# A nanobody on the helical face of a Tenacibaculum toxin

The surface this nanobody covers is mostly helical, with a short stretch of strand at one edge. Leucines, an isoleucine and phenylalanines lie among acidic, basic and amide side chains. The target is a toxin from Tenacibaculum, possibly just one domain of it.

Target sequence: MSKLNYQLRKEAQFDLEDIFDYSQDNFGLDIAIKYLNELENTFFNLCEYPHIGKDRSEIKFVVYSFVHKEHLILNKITETKIDILRVLHQSRDLPRFIKYL

Starting nanobody: QVQLVETGGGLVQAGGSLRLSCAASGNTDRIQMMGWFRQAPGKQRELVAAIILGVVIYYADSVKGRFTISRDNTKGSVYLQMNSLKPEDTAVYYCAARVAVSRSVSFNYWGRGTQVTVSS

The two are predicted to dock like this:
Amino acid sequence: MSKLNYQLRKEAQFDLEDIFDYSQDNFGLDIAIKYLNELENTFFNLCEYPHIGKDRSEIKFVVYSFVHKEHLILNKITETKIDILRVLHQSRDLPRFIKYL
Amino acid sequence: QVQLVETGGGLVQAGGSLRLSCAASGNTDRIQMMGWFRQAPGKQRELVAAIILGVVIYYADSVKGRFTISRDNTKGSVYLQMNSLKPEDTAVYYCAARVAVSRSVSFNYWGRGTQVTVSS
Repeated sequence: MSKLNYQLRKEAQFDLEDIFDYSQDNFGLDIAIKYLNELENTFFNLCEYPHIGKDRSEIKFVVYSFVHKEHLILNKITETKIDILRVLHQSRDLPRFIKYL
Repeated sequence: QVQLVETGGGLVQAGGSLRLSCAASGNTDRIQMMGWFRQAPGKQRELVAAIILGVVIYYADSVKGRFTISRDNTKGSVYLQMNSLKPEDTAVYYCAARVAVSRSVSFNYWGRGTQVTVSS
């Protein structure tokens, strides 16, 4: 388990680009960089402790969520990796977004 | 430890192009971002371009459309293609990397720099 790495799905990569752009435009470059680095540290924590995320099997099997500040990280856990599916602004409509995974 | 080595600097006429390369070696598996800074005499060092988390790309406004940062996925080398160079691009260019070791957002590994001189 100590050797899990994370992988970003294409949609999560686009989510991170949007987060960076929004953060830079509203808060400046230093804050935008800091926030993305904090998100990656959270991804590393999920790699180390895969089950600290909330199990979302009530909506869709093998999907977990974890909150970092303003964003919800959606991921899957496999034997070899943490698969980061989306990084969404905290939304009250989570079941709606999960069905498109 | 991470070591960064820049190559590709030199003298070029205005309107010309240069390609900078940065080779990373050592314990590179936890690098969060890599980028290029530059420092002209008497000026503060400024971030020119960066790749963050391997996927998000930043460019300073002064170089957008002229510079392109890229990464060799197999070696982790980072390049800066500089086109349409202007005299104000004259500076020492530094490759830099951040390895996640603290709450600081600062780049914590630096190359020695390579001189880029753009003549009019």

Nothing here has been tested at the bench: the structures and all changes in binding come from a model. Residues are numbered sequentially along each chain, without an antibody numbering scheme. Each mutant is built from, and compared with, the best design so far, called the incumbent. Substitutions always refer to the nanobody.

## CDR1 against the helix

The CDR1 mutant R30Y+M33I is predicted to diminish binding sharply. In the starting design, the nanobody's R30 rests against target F44 and its M33 against target I33. A ring and a branched side chain replace these two flexible ones, and the model can no longer place the nanobody reliably. That leaves no contacts to explain the loss or divide it between the substitutions.

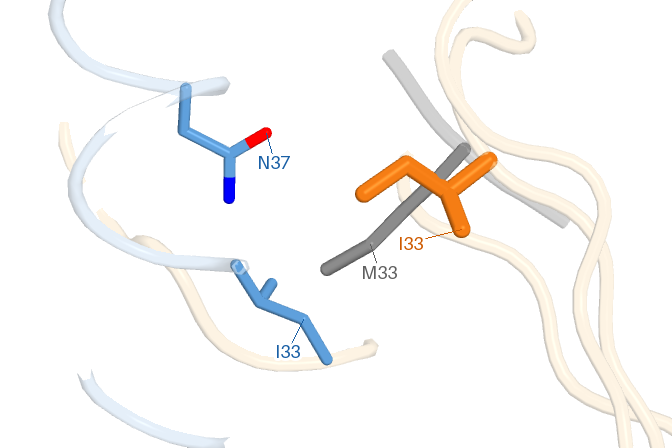
M33I beside target I33 and N37, with the old side chain gray, the new one orange and target residues blue. Here and below, any dashes link polar atoms that lie close in one sampled model; the text counts only contacts that most of the models share.

## CDR2 and the hydrophobic patch

V55I+V105I, spanning CDR2 and CDR3, is predicted to diminish binding. V55 originally touches target L8 and Q13. Isoleucine keeps L8, reaches L36 and forms a backbone hydrogen bond to Q13, while position 105 lets go of target K34. The nanobody shifts, and its Q32 loses hydrogen bonds to target N41 and the N37 backbone. The new contacts apparently do not repay those losses.

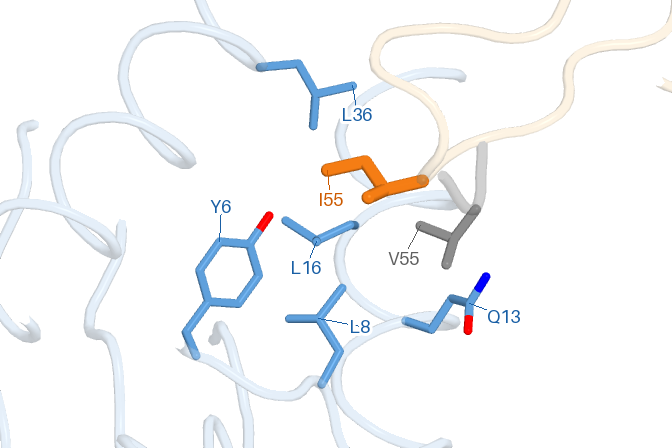
V55I with target Y6, L8, Q13, L16 and L36.

Trimming a CDR2 side chain with L53A is also expected to diminish binding. Leucine lies against target L36 and E40, whereas alanine reaches only E40. The nanobody moves again: V55 leaves target L8 and Q13 for L16 and E17, and Q32 loses its bond to the target's N37 backbone. Bulk at position 53 probably helps seat the loop.

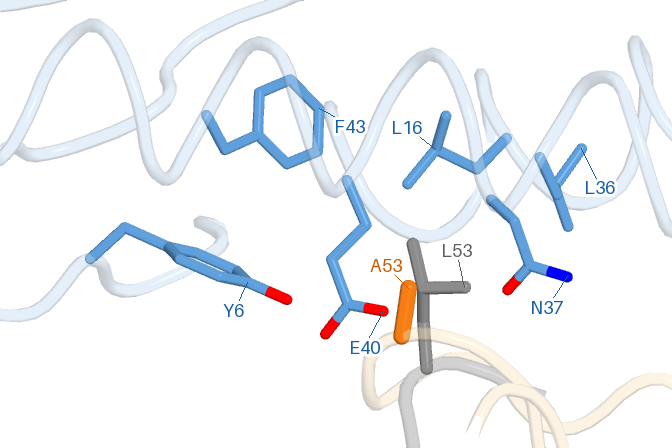
L53A with target L16, L36, E40 and their neighbors.

For V56M, further along CDR2, the prediction is diminished binding. The compact valine touches four target residues: L16, E17, F20 and L36. Methionine gives up F20, and the nanobody's I52 and L53 both lose target L36. Although contacts appear elsewhere, the longer chain seems to disturb the hydrophobic cluster.

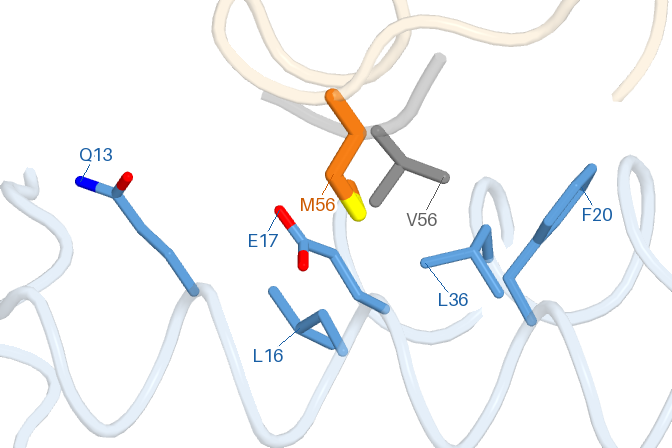
V56M among target Q13, L16, E17, F20 and L36.

V55E+R98H, in CDR2 and CDR3, is predicted to diminish binding greatly. Before the change, V55 meets target L8 and Q13, and R98 only grazes target N37. Afterward, no dependable binding arrangement emerges. A carboxylate beside a leucine could be costly because it must shed water, but the histidine may contribute too.

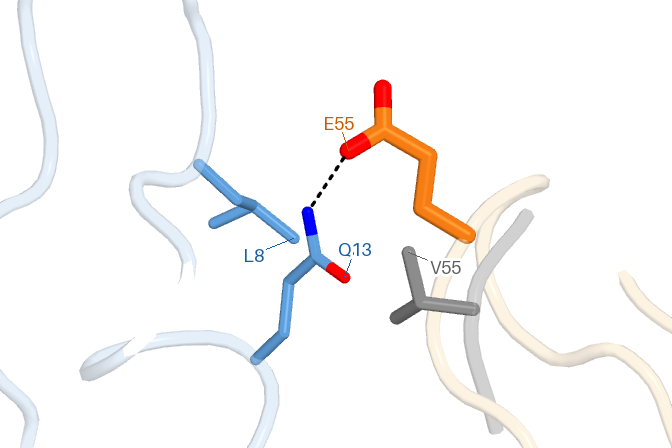
V55E beside target L8 and Q13.

With V55L alone, predicted binding diminishes steeply. Valine's contacts with target L8 and Q13 give way to a complex too uncertain to interpret. Since leucine is also hydrophobic, that property is evidently not enough. Isoleucine, glutamate and leucine are all larger than valine, so limited room at this CDR2 position is one plausible reading.

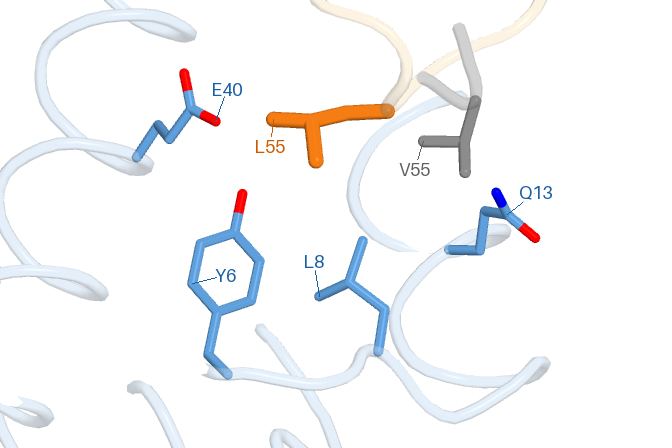
V55L with target Y6, L8, Q13 and E40.

## The flanks of the site

The CDR3 mutant V105T is predicted to leave binding about the same. Threonine resembles valine in shape and retains target K34, adding contact with N37 and a backbone hydrogen bond to it. Meanwhile, the nanobody's R30 comes near the like charge of target K3. The extra bond brings no net benefit, and valine stays.

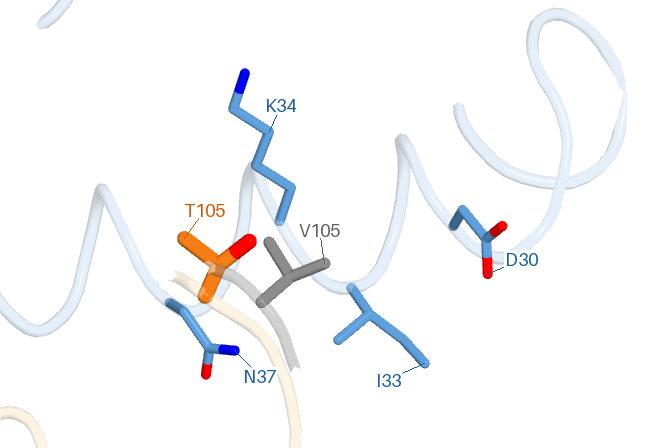
V105T near target D30, I33, K34 and N37.

Pairing V56M+Y58V in CDR2 diminishes predicted binding. Methionine again misses target F20. The tyrosine at 58 spans target F20, Q24 and L29, but valine reaches only F20, and the nanobody's Q32 loses its bonds to target N37 and N41. Because V56M is unfavorable by itself, the cost of removing the ring is unclear.

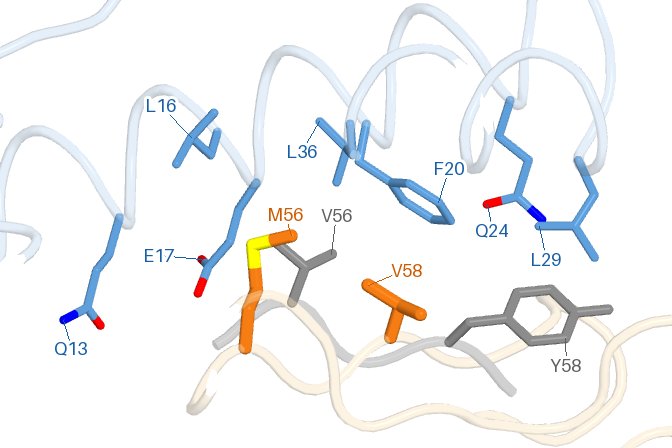
V56M+Y58V with target L16, E17, F20, Q24, L29 and L36.

R30S+V105S, placing serines in CDR1 and CDR3, is expected to diminish binding. S105 still touches target K34, but S30 lacks the reach that brings arginine against target F44. Nearby, the nanobody's Q32 loses its hold on target N37, including the backbone hydrogen bond.

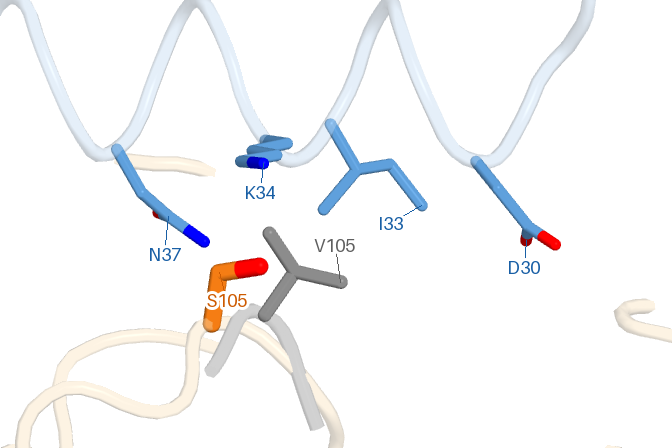
V105S, from the double mutant, near target D30, I33, K34 and N37.

V105S by itself makes little predicted difference to binding, even though serine here loses valine's contact with target K34. That contact therefore looks dispensable, and the preceding loss points toward R30S. The starting design remains the incumbent.

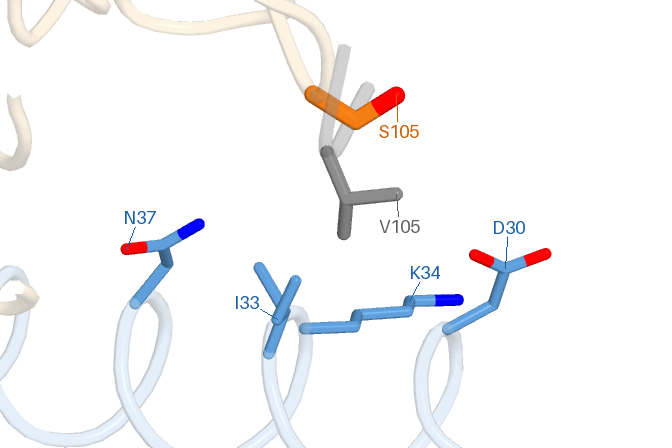
V105S alone, with target D30, I33, K34 and N37.

## Around target L36 and N37

L53I+S104D, in CDR2 and CDR3, is predicted to boost binding. Isoleucine keeps leucine's contacts with target L36 and E40 and adds L16, while the nanobody's M33 gains target N37. Neither serine nor aspartate at 104 touches the target consistently in this comparison. The contacts suggest a better fit at 53, though the pair cannot establish that. Both substitutions enter the new incumbent.

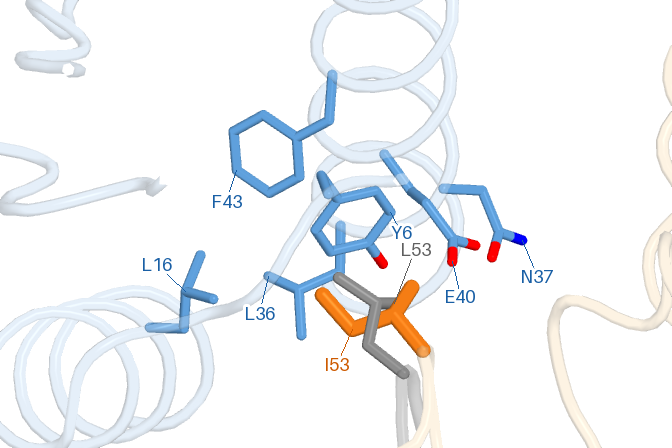
L53I with target L16, L36, E40 and their neighbors.

Next door in CDR2, I52L brings a large predicted drop in binding. Leucine still meets target F20 and L36, and also touches target I33. Elsewhere, the nanobody's Q32 loses a hydrogen bond to target E40, and Y58 parts from target Q24. Moving the side chain's branch point may unsettle its neighbors, but these contacts hardly explain so large a loss.

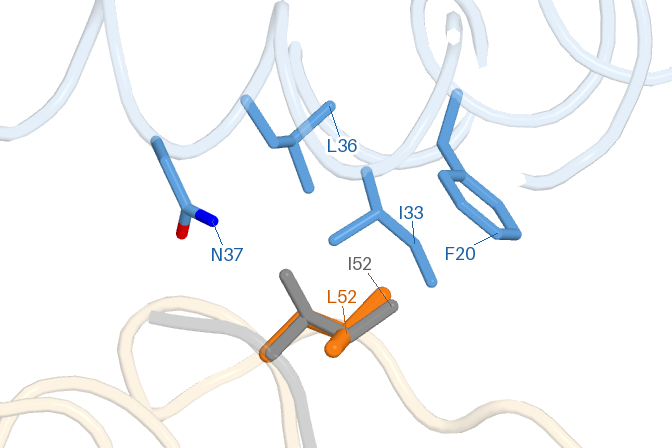
I52L against target F20, I33, L36 and N37.

The CDR1 substitution M33N is predicted to boost binding. Methionine leans on target I33 and N37; asparagine trades that packing for a hydrogen bond to N37, a natural partner for another amide. CDR3 also gains contacts: R98 meets target N37, and S106 touches target I33 and hydrogen-bonds to target D30. The shorter, polar side chain may let both loops settle against the helix. This mutant becomes the incumbent.

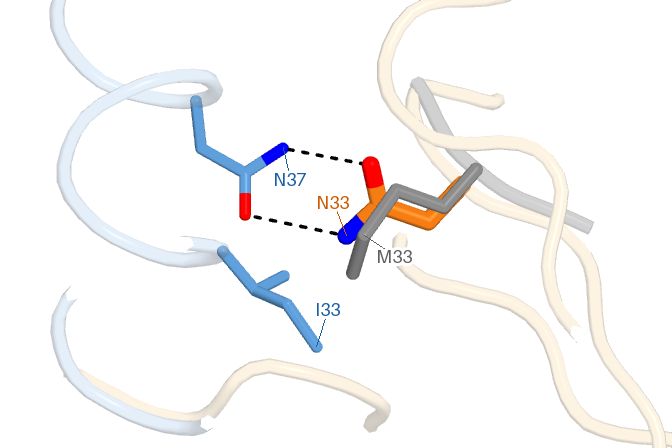
M33N beside target I33 and N37.

## The three loops across the helical face

On this background, V105I leaves predicted binding essentially unchanged. The CDR3 valine now only brushes target K34, and isoleucine makes no lasting contact. This fits the neutral threonine and serine results. It also suggests that V55I drove the loss in V55I+V105I, although the backgrounds differ.

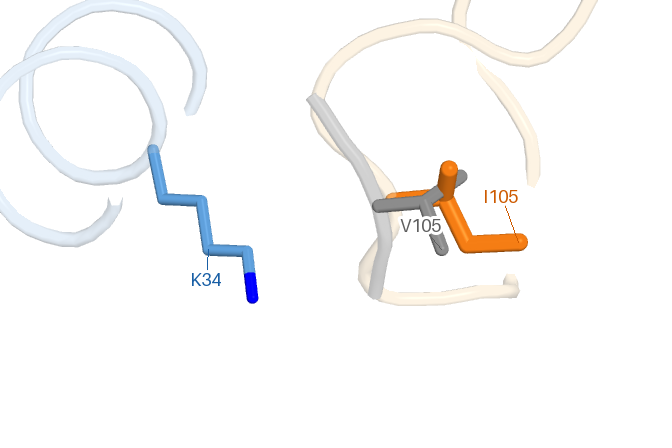
V105I near target K34.

Q32V+I53A, in CDR1 and CDR2, is expected to diminish binding severely. Glutamine hydrogen-bonds to target E40, N41 and the N37 backbone, whereas valine, with no polar group, merely touches E40. Alanine keeps target L36 and E40 but drops L16. The nanobody's I52 also loses target L36, and S106 its bond to target D30. Polar and hydrophobic contacts suffer together, so neither substitution can take sole blame.

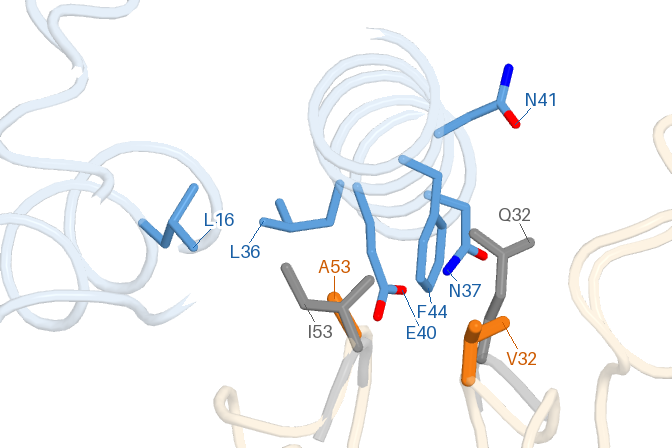
Q32V+I53A with target L16, L36, N37, E40, N41 and F44.

Restoring the original CDR2 residue with I53L diminishes predicted binding. Leucine holds target L36 and E40 but loses L16. With D104 still present, this isolates the advantage of isoleucine. Both leucine and alanine miss L16 at this position, which supports the idea that reaching it matters.

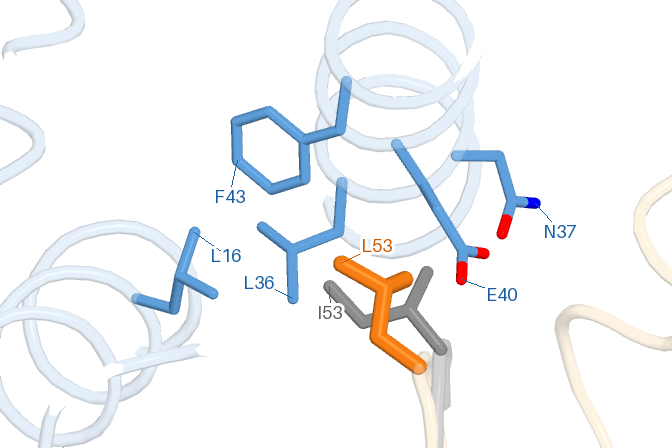
I53L with target L16, L36, N37, E40 and F43.

The model expects V56T+S106F, in CDR2 and CDR3, to diminish binding. Of valine's target partners L16, E17, F20 and L36, threonine keeps only F20. The nanobody's I52 loses target F20, and V55 loses target L8. Phenylalanine touches target D30 and I33 but cannot make serine's hydrogen bond. Either that missing bond or a hydroxyl in the hydrophobic cluster could be responsible.

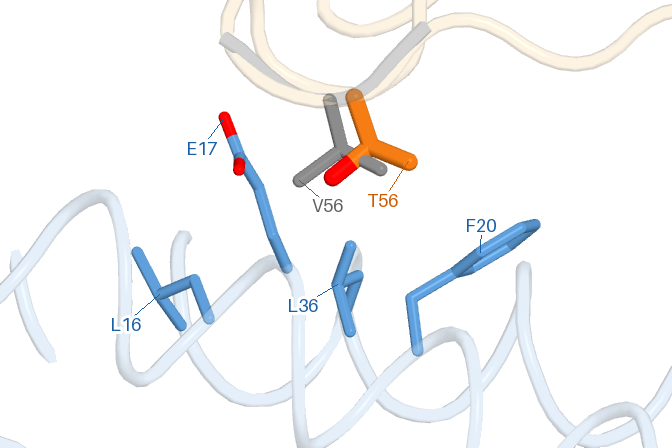
V56T among target L16, E17, F20 and L36.

For the CDR2 pair I52V+Y58F, predicted binding holds roughly steady. Valine gives up target F20 but retains target I33 and L36. Phenylalanine keeps tyrosine's contacts with target F20, Q24 and L29, so the hydroxyl appears unnecessary. Unlike leucine, valine shares isoleucine's branch at the beta carbon, which may explain its tolerance at 52. Neither substitution is carried forward.

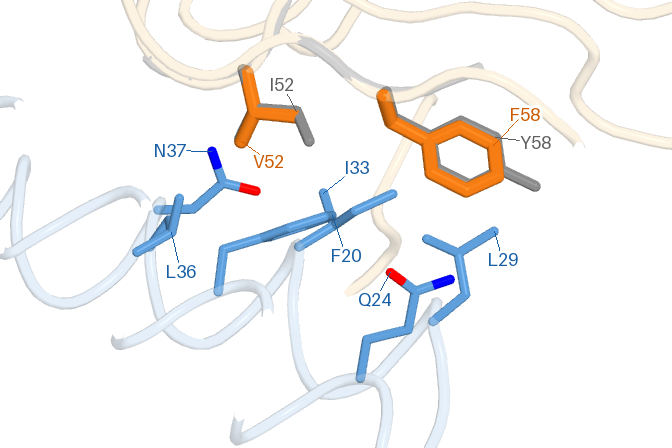
I52V+Y58F with target F20, Q24, L29, I33 and L36.

S106E in CDR3 is predicted to have little effect on binding. Serine's hydrogen bond to target D30 disappears, and glutamate lies against target D30 and I33, close to the aspartate's like charge. The contacts do not explain why this is tolerated, but the bond seems inessential. The incumbent keeps serine.

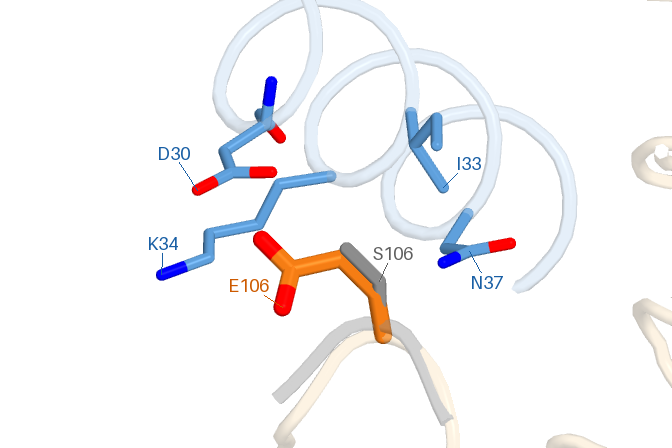
S106E near target D30, I33, K34 and N37.

## The interface as a whole

The best design carries M33N+L53I+S104D. It is predicted to bind far better than the starting nanobody, with moderate confidence in the modelled interface.

Final nanobody: QVQLVETGGGLVQAGGSLRLSCAASGNTDRIQNMGWFRQAPGKQRELVAAIIIGVVIYYADSVKGRFTISRDNTKGSVYLQMNSLKPEDTAVYYCAARVAVSRDVSFNYWGRGTQVTVSS

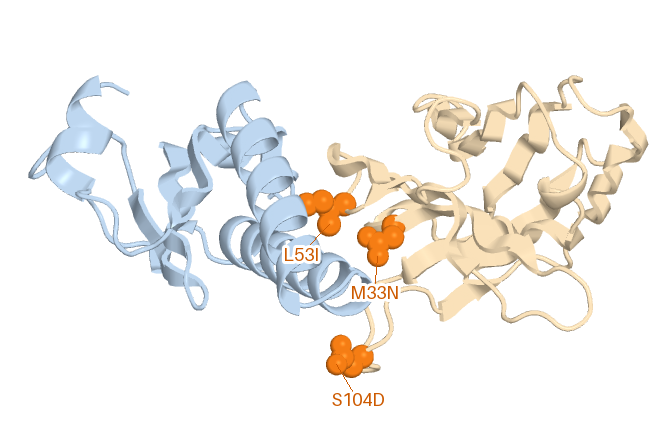
The whole final complex, with the target pale blue, the nanobody pale orange and side chains that differ from the start as orange spheres.

The predictions favor a closely fitted CDR2 over target L16, F20 and L36. On the nanobody, that means isoleucine at 53 and valines at 55 and 56, with 55 reaching target L8 and Q13. Position 52 suits a beta-branched hydrophobic residue. An aromatic ring at 58 covers target F20, Q24 and L29, with framework L47 also touching L29.

Beside this patch, the predictions favor amides in CDR1: Q32 to bond with target N37, E40 and N41, and N33 to bond with target N37. Arginine at nanobody position 30 seems worth keeping. CDR3 is more forgiving, with several residues accepted at 105 and either serine or glutamate at 106. Its D104 forms a salt bridge and a backbone hydrogen bond with target K34 in the final model, though its own contribution is never isolated.

The predictions argue against leucine at 52, 53 or 55, alanine at 53, enlarging either CDR2 valine, and changes that pull Q32 from its partners. In CDR2, this target appears to care about the exact shape of a hydrophobic side chain.